Engineer: The site on this DUF960 family protein from Bacillota combines an exposed strand edge, a helix bearing greasy side chains, and scattered charges. A binder has to satisfy backbone hydrogen bonds and cover nonpolar surface without burying unpaired polar groups. Ours is an 89-residue minibinder.

The target sequence is: MEYKFNGSRYVTRGISLGIPSALVMYLWGIIEERKKNKGVPMDYLQIFKLKSERKNRKRNLIITLSQEQPPYEEVHIISKFSDITEKIYVIDDIDHVTMLLPEEY

The starting design is: NLTLEELKEKRKQKLKILRIFKKNLEFYEKLIKNGEDYEIPVIDGGSSSNYPNPDMLRFTSKDIKELIKETKEIIKELEEEIEELEKQM

Folding the sequences together gives this model.
């Protein structure tokens, strides 16, 4: 089964209330860029780990996108939203692509 | 102190991030130009579910202008960070 993440996009209540809208749009942007990587197929479950990290008087948000099968990981570092610690799922369910919190799964 | 190769890699990563935010900005600006609202369907939990009647969270022109403002601030900061890396190269 090839997971294309082409369905209609949805967010859950937890995402809409808890994650800044600009960050949500950025995470969708990461998914769109991820779809362009023809060398590593996408798993149905994409996992974002967002971690605040402070280094040398500067606070960054570390965004790690990963999947289990096949194993794949990429890292994005931005200097905004640096107070956020979250784990976010993006799931391809053919007709729908849903961004949700793990407790909403 | 970073090596030249480490500086090039950091710059490459920041350019990738910048591209994503610039694409988002272009999208928002097109919505404003066309006089269009933006809607996000919102659901209560679950994967592999049929979502026949989601709530719709509507972003008005005012909301989109706030997204534009925030996105521009992020882009400006990224461009400054890239410029700083380039000075070290």
């Amino acid at each position: 089964m090839e997971y294309k993440f082409n369905g209609s996009r949805y967010v859950t209540r937890g995402i809409s209330l808890g994650i800044p809208s600009a960050l949500v749009m950025y995470l969708w942007g990461i998914i769109e860029e991820r779809k362009k990587n023809k060398g590593v197929p996408m798993d149905y479950l994409q996992i974002f780990k967002l971690k605040s990290e402070r280094k040398n008087r500067k606070r960054n948000l570390i965004i790690t996108l990963s999947q289990e099968q096949p194993p794949y990981e990429e890292v994005h570092i931005i200097s905004k939203f640096s107070d956020i610690t979250e784990k976010i799922y993006v799931i391809d369910d053919i007709d729908h692509v849903t961004m949700l919190l793990p407790e909403e799964y | 102190n970073l090596t030249l190769e480490e500086l090039k890699e950091k710059r490459k990563q920041k350019l990738k991030i910048l591209r994503i935010f610039k694409k988002n900005l272009e999208f928002y600006e097109k919505l404003i130009k066309n006089g269009e609202d933006y809607e996000i369907p919102v659901i209560d939990g679950g994967s592999s579910s049929n979502y026949p009647n989601p709530d719709m969270l509507r972003f008005t022109s005012k909301d989109i202008k706030e997204l534009i403002k925030e996105t521009k601030e992020i882009i400006k900061e990224l461009e400054e960070e890239i410029e700083e890396l380039e000075k070290q190269m």

Analyst: Both the structures and the binding changes come from a computational model, with nothing measured. Each mutant is built on the best design so far and compared with it.

Engineer: What does Y51F do in the binder's loop?

Analyst: Predicted binding is unchanged. The tyrosine rests against target Y10 and H96 and hydrogen-bonds to T98, while phenylalanine, lacking the hydroxyl, keeps no consistent contact. Those interactions seem dispensable in this design, but with nothing gained, Y51 stays.

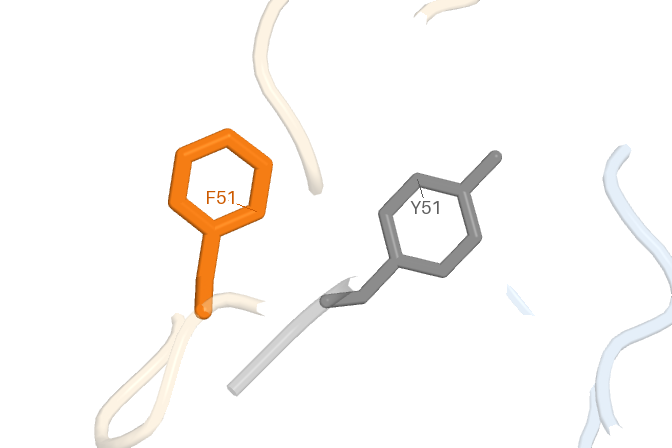
Y51F, with the old binder overlaid on the new pose, the old side chain gray and the new one orange; target residues, blue in these close-ups, are too distant to appear here. These views use one predicted model apiece and draw its polar contacts as dashes; the text goes by what most predictions agree on, which may be fewer bonds.

Engineer: And D44S, earlier in that loop?

Analyst: It is predicted to be harmless. Aspartate forms a salt bridge with target R13, which the short, neutral serine gives up. That ion pair may be worth little, as is common where water competes for the charges. We keep D44.

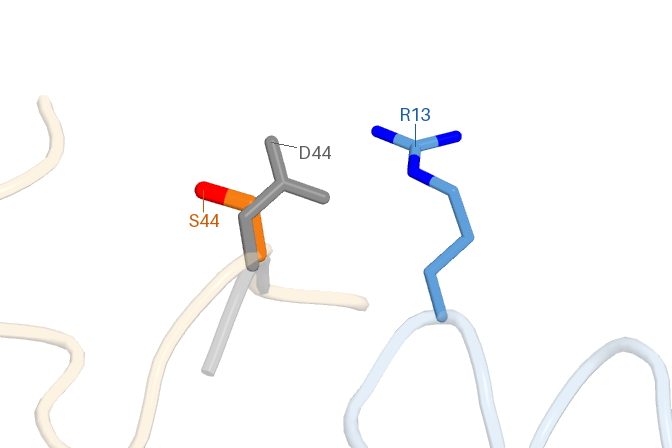
D44S beside target R13.

Engineer: What about I40D, on the binder's first strand?

Analyst: This mutant is predicted to bind worse. Isoleucine lies against target V11, whereas aspartate only grazes V11 and W28. Further along, binder I43 loses target T12 and binder D44 loses its salt bridge. A carboxylate probably suits this nonpolar spot poorly and unsettles the strand.

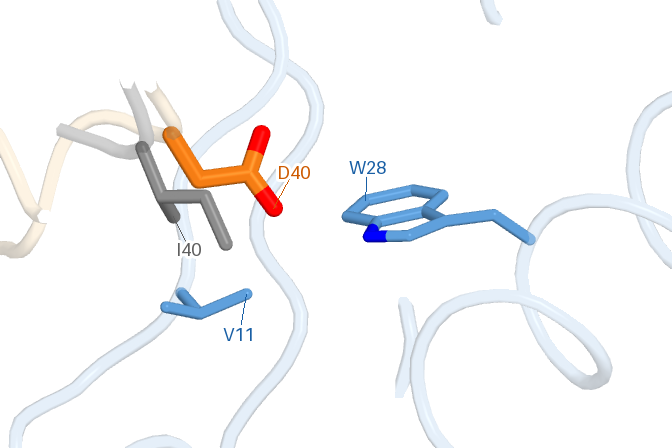
I40D with target V11 and W28.

Engineer: How does F21D fare in the first helix?

Analyst: Predicted affinity decreases sharply. Phenylalanine sits against target Y26 and I78, and aspartate reaches only Y26. The salt bridge from binder K16 to target E74 also goes. The likely cost is trading a broad hydrophobic ring for a charge that must shed water to fit.

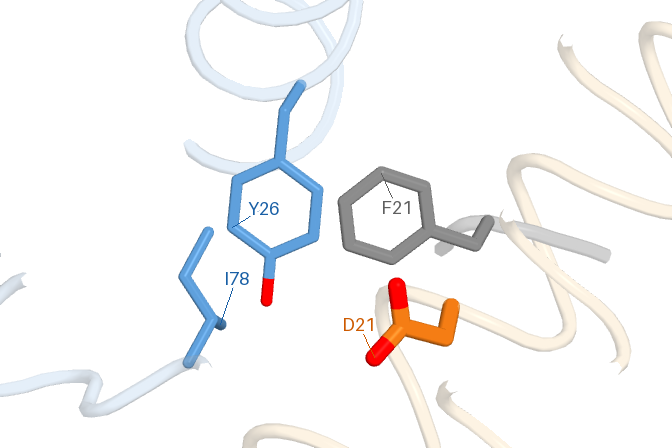
F21D with target Y26 and I78.

Engineer: What happens with N24W, a turn further along?

Analyst: It comes out behind in the prediction. Like asparagine, tryptophan touches target M25, and it also hydrogen-bonds to that residue's backbone, but binder F27 loses its contact with M25. The bulky indole may crowd its neighbors, though the contacts alone do not settle the cause.

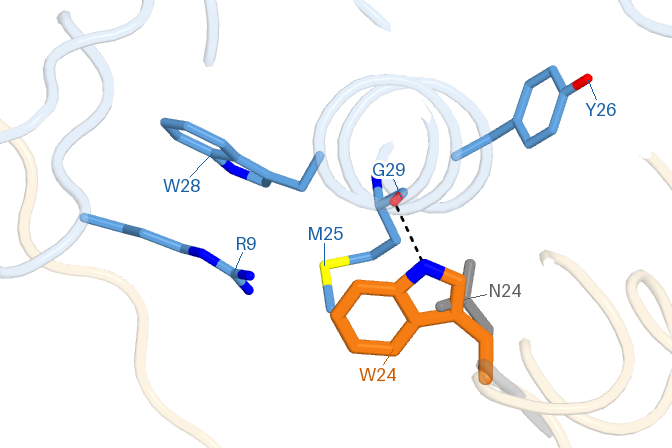
N24W among target R9, M25, Y26, W28 and G29.

Engineer: And E81S, in the second helix?

Analyst: The mutant is predicted to bind better and becomes the best design so far. Glutamate makes a salt bridge with target K58, while serine has no lasting partner. Losing that pair does not explain the gain, but it shows that a modelled salt bridge need not be an asset.

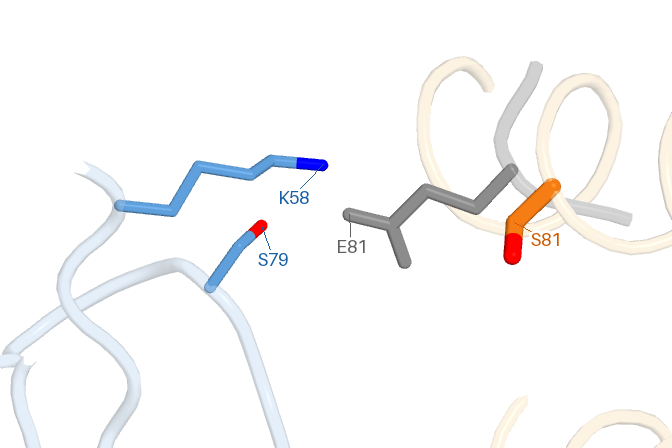
E81S with target K58 and S79.

Engineer: What do Q13K, D55E and S81E do together?

Analyst: Predicted binding stays about level. At binder position 13, a faint contact with target V75 disappears. In the second strand, E55 preserves the aspartate's salt bridge to target R13, and the restored E81 merely brushes target S79. Opposing effects could be cancelling, and none of these substitutions is kept.

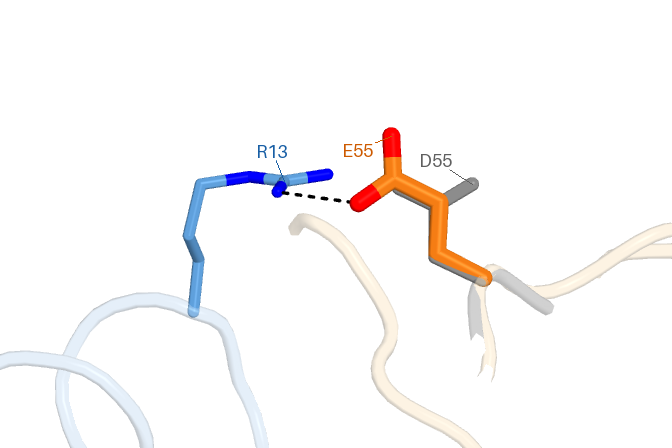
D55E beside target R13.

Engineer: How about Y38K, on the first strand?

Analyst: It is predicted to be very harmful. Tyrosine covers target M25, but lysine finds no stable contact, and binder N24 loses a hydrogen bond to the M25 backbone. Methionine's flexible, nonpolar side chain probably favors an aromatic face over a charged chain drawn toward water.

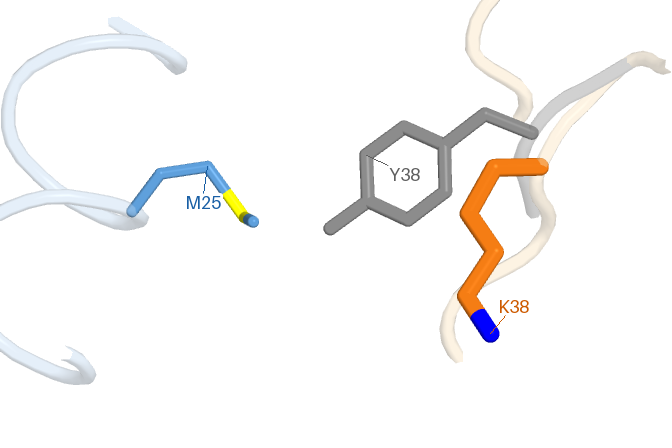
Y38K beside target M25.

Engineer: What does D44G do in the loop?

Analyst: Predicted binding is reduced. The salt bridge to target R13 dwindles to a glancing contact, but serine loses that bridge without penalty. Here, binder V42 also leaves target S16, and binder I43 loses both target T12 and its backbone hydrogen bond to R13. Glycine's flexibility plausibly frays the end of the paired strand.

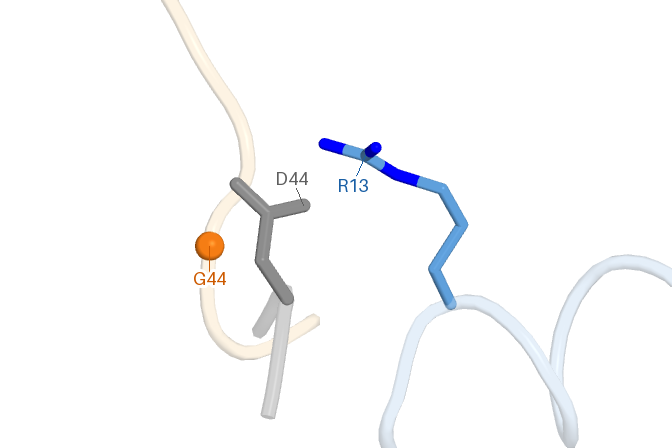
D44G beside target R13.

Engineer: What comes of combining I17T, P41K and G46L?

Analyst: Predicted affinity increases, and all three carry forward into the best design so far. In the first helix, T17 gives up isoleucine's contact with target Y26 but stays against H76 and adds a hydrogen bond to it. On the strand, K41 retains proline's contact with target Y10 and backbone bond to V11. In the loop, L46 trades glycine's backbone bond to target E104 for side-chain contact with T98, L100 and Y105. Covering that largely nonpolar patch could help, but no substitution can be credited alone.

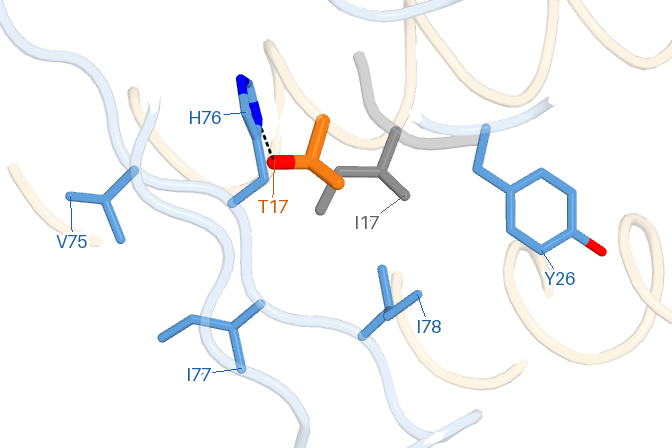
I17T among target Y26, V75, H76, I77 and I78.

Engineer: What is the effect of I40L on the first strand?

Analyst: It is predicted to be neutral, so I40 remains. Isoleucine now contacts target R9, Y10 and V11, whereas leucine skims V24, M25 and W28. Binder Y51 meanwhile picks up contacts with the target. Given the aspartate result, nonpolar character seems to matter more here than exact shape.

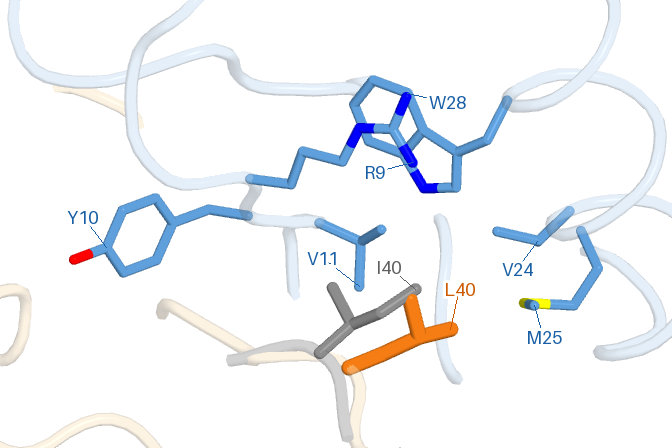
I40L among target R9, Y10, V11, V24, M25 and W28.

Engineer: And T17I with E70F and I74V, across both helices?

Analyst: They come out even in the prediction and are not adopted. Binder I17 regains target Y26 but forfeits the hydrogen bond to H76. F70 stays against target K80 and F81, exchanging glutamate's hydrogen bond to Y26 for contact with A22. The shorter V74 keeps target K80 but loses Y26 and I78. The added nonpolar contacts may simply offset the losses.

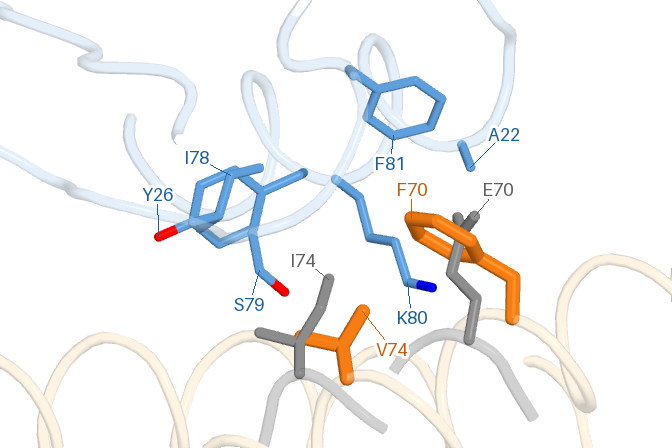
E70F and I74V with target A22, Y26, I78, S79, K80 and F81.

Engineer: How does L57F do on the second strand?

Analyst: Predicted affinity holds roughly steady. Leucine touches target S21 and V24, and phenylalanine only S21. Elsewhere, binder Y51 gains contacts while binder I40 loses some. The ring appears tolerated without offering a better fit, so L57 stays.

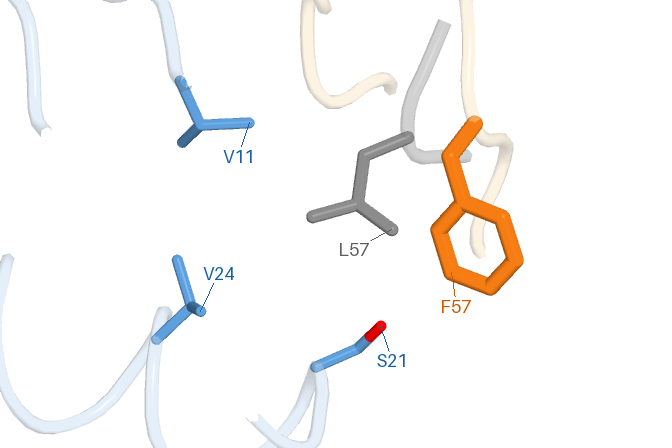
L57F with target V11, S21 and V24.

Engineer: What about F27E, in the first helix?

Analyst: Predicted binding is improved, making this the best design so far. By this stage phenylalanine hardly reaches target M25, and glutamate makes no persistent contact. Binder Y28 gains target Y26, and binder Y51 engages Y10 and H96, though binder I40 loses R9 and Y10. A charge may suit this peripheral position better than an underused ring, but any benefit looks indirect.

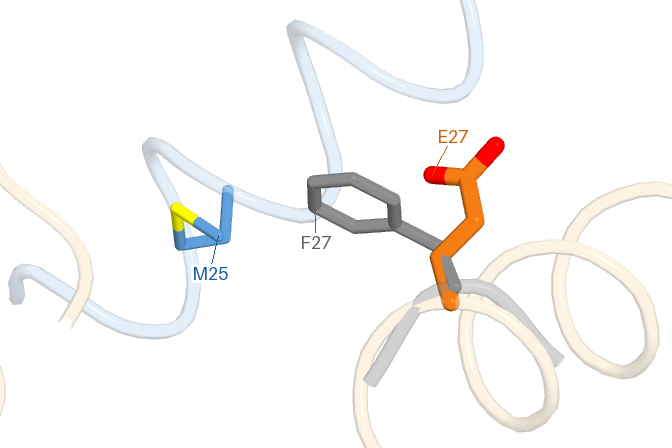
F27E beside target M25.

Engineer: What happens when F21Y, Y51M and D55N go in together?

Analyst: The mutant is predicted to bind much worse. Binder Y21 still meets target Y26 and I78, now bringing a hydroxyl to that hydrophobic patch. M51 loses tyrosine's hold on target Y10, H96 and T98, and neutral N55 loses the salt bridge to R13. The blame cannot be apportioned, especially as Y51F shed similar contacts harmlessly in the starting design.

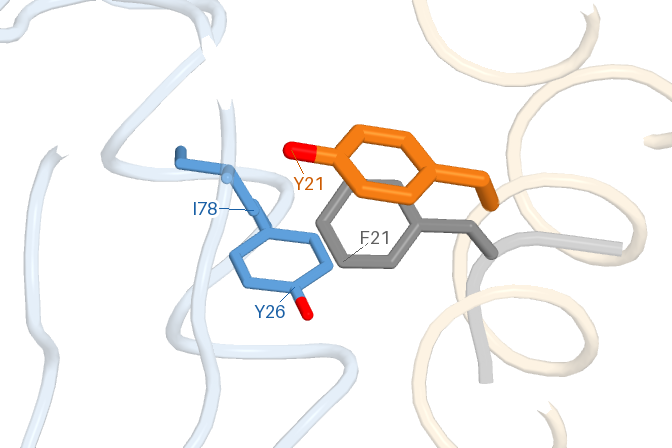
F21Y with target Y26 and I78.

Engineer: And I43F, on the first strand?

Analyst: It is predicted to be harmful. Isoleucine lies against target Y10 and T12, with backbone hydrogen bonds to V11 and R13. Phenylalanine keeps Y10 and V11 but loses T12 and R13, while binder V42 slips off target V11 and S16. The larger ring probably disturbs strand pairing that a beta-branched side chain supports.

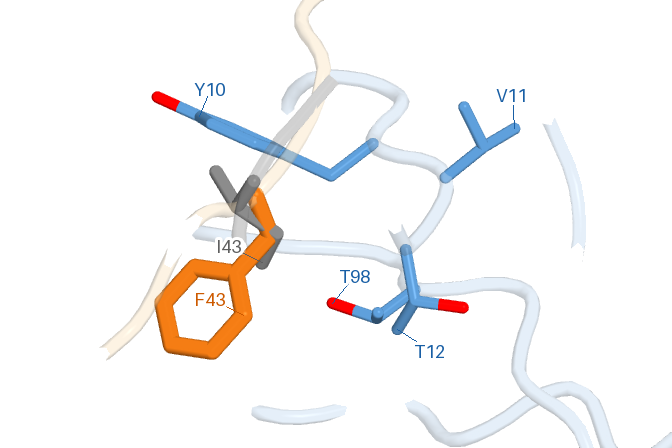
I43F with target Y10, V11, T12 and T98.

Engineer: What does V42Y do next door?

Analyst: It falls far behind in the prediction. Valine nestles among target V11, R13 and S16, and tyrosine loses S16. Binder D55 also loses its salt bridge to target R13, and binder E70 its hydrogen bond to Y26. Such distant effects suggest that the ring is too large and shifts the binder.

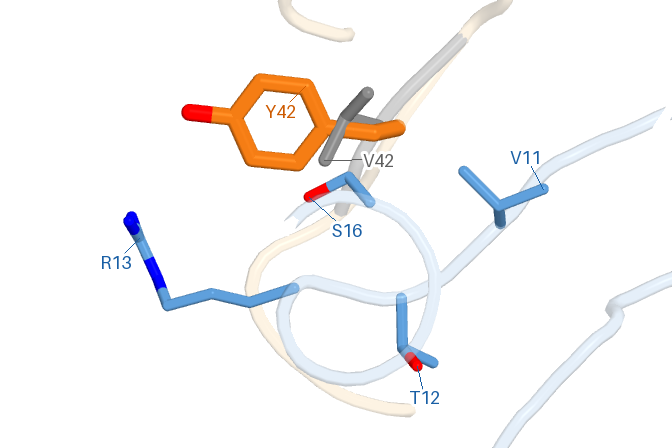
V42Y with target V11, T12, R13 and S16.

Engineer: Which design is best overall?

Analyst: The one carrying I17T, F27E, P41K, G46L and E81S. It is predicted to bind far better than the start, with a confidently modelled interface.

Its sequence is: NLTLEELKEKRKQKLKTLRIFKKNLEEYEKLIKNGEDYEIKVIDGLSSSNYPNPDMLRFTSKDIKELIKETKEIIKELEESIEELEKQM

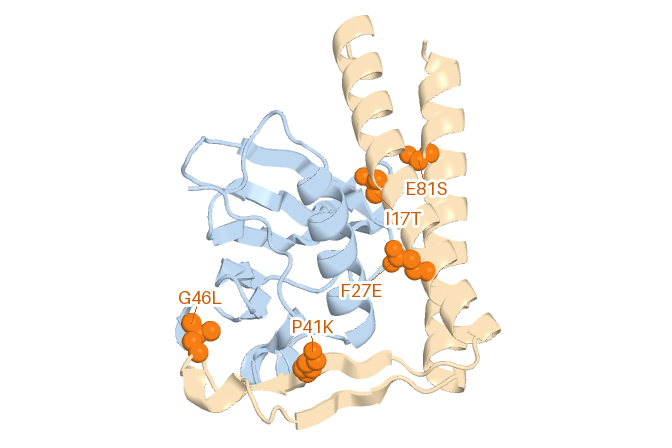
The final complex, with the target pale blue, the binder pale orange and the side chains that differ from the start as orange spheres.

Engineer: So what does this target want from a binder?

Analyst: The predictions favor a strand whose backbone pairs with target V11 and R13 through binder positions 41 and 43. Along it they prefer a nonpolar residue at 40 and compact, beta-branched ones at 42 and 43, followed by aspartate or serine at 44. They also favor aromatic cover for the target's helix, with binder F21 on target Y26 and I78, and binder Y38 on target M25.

Binder T17 beside target H76 and binder L46 over target L100 and Y105 belong to the favored design, though their benefit is predicted only together with K41. At the margins, glutamate at binder position 27 and serine at 81 come out ahead without steady contacts of their own, and a salt bridge is not automatically worth keeping.

The predictions argue against aspartate at binder positions 21 and 40, lysine at 38, glycine at 44, and bulky rings at 24, 42 and 43.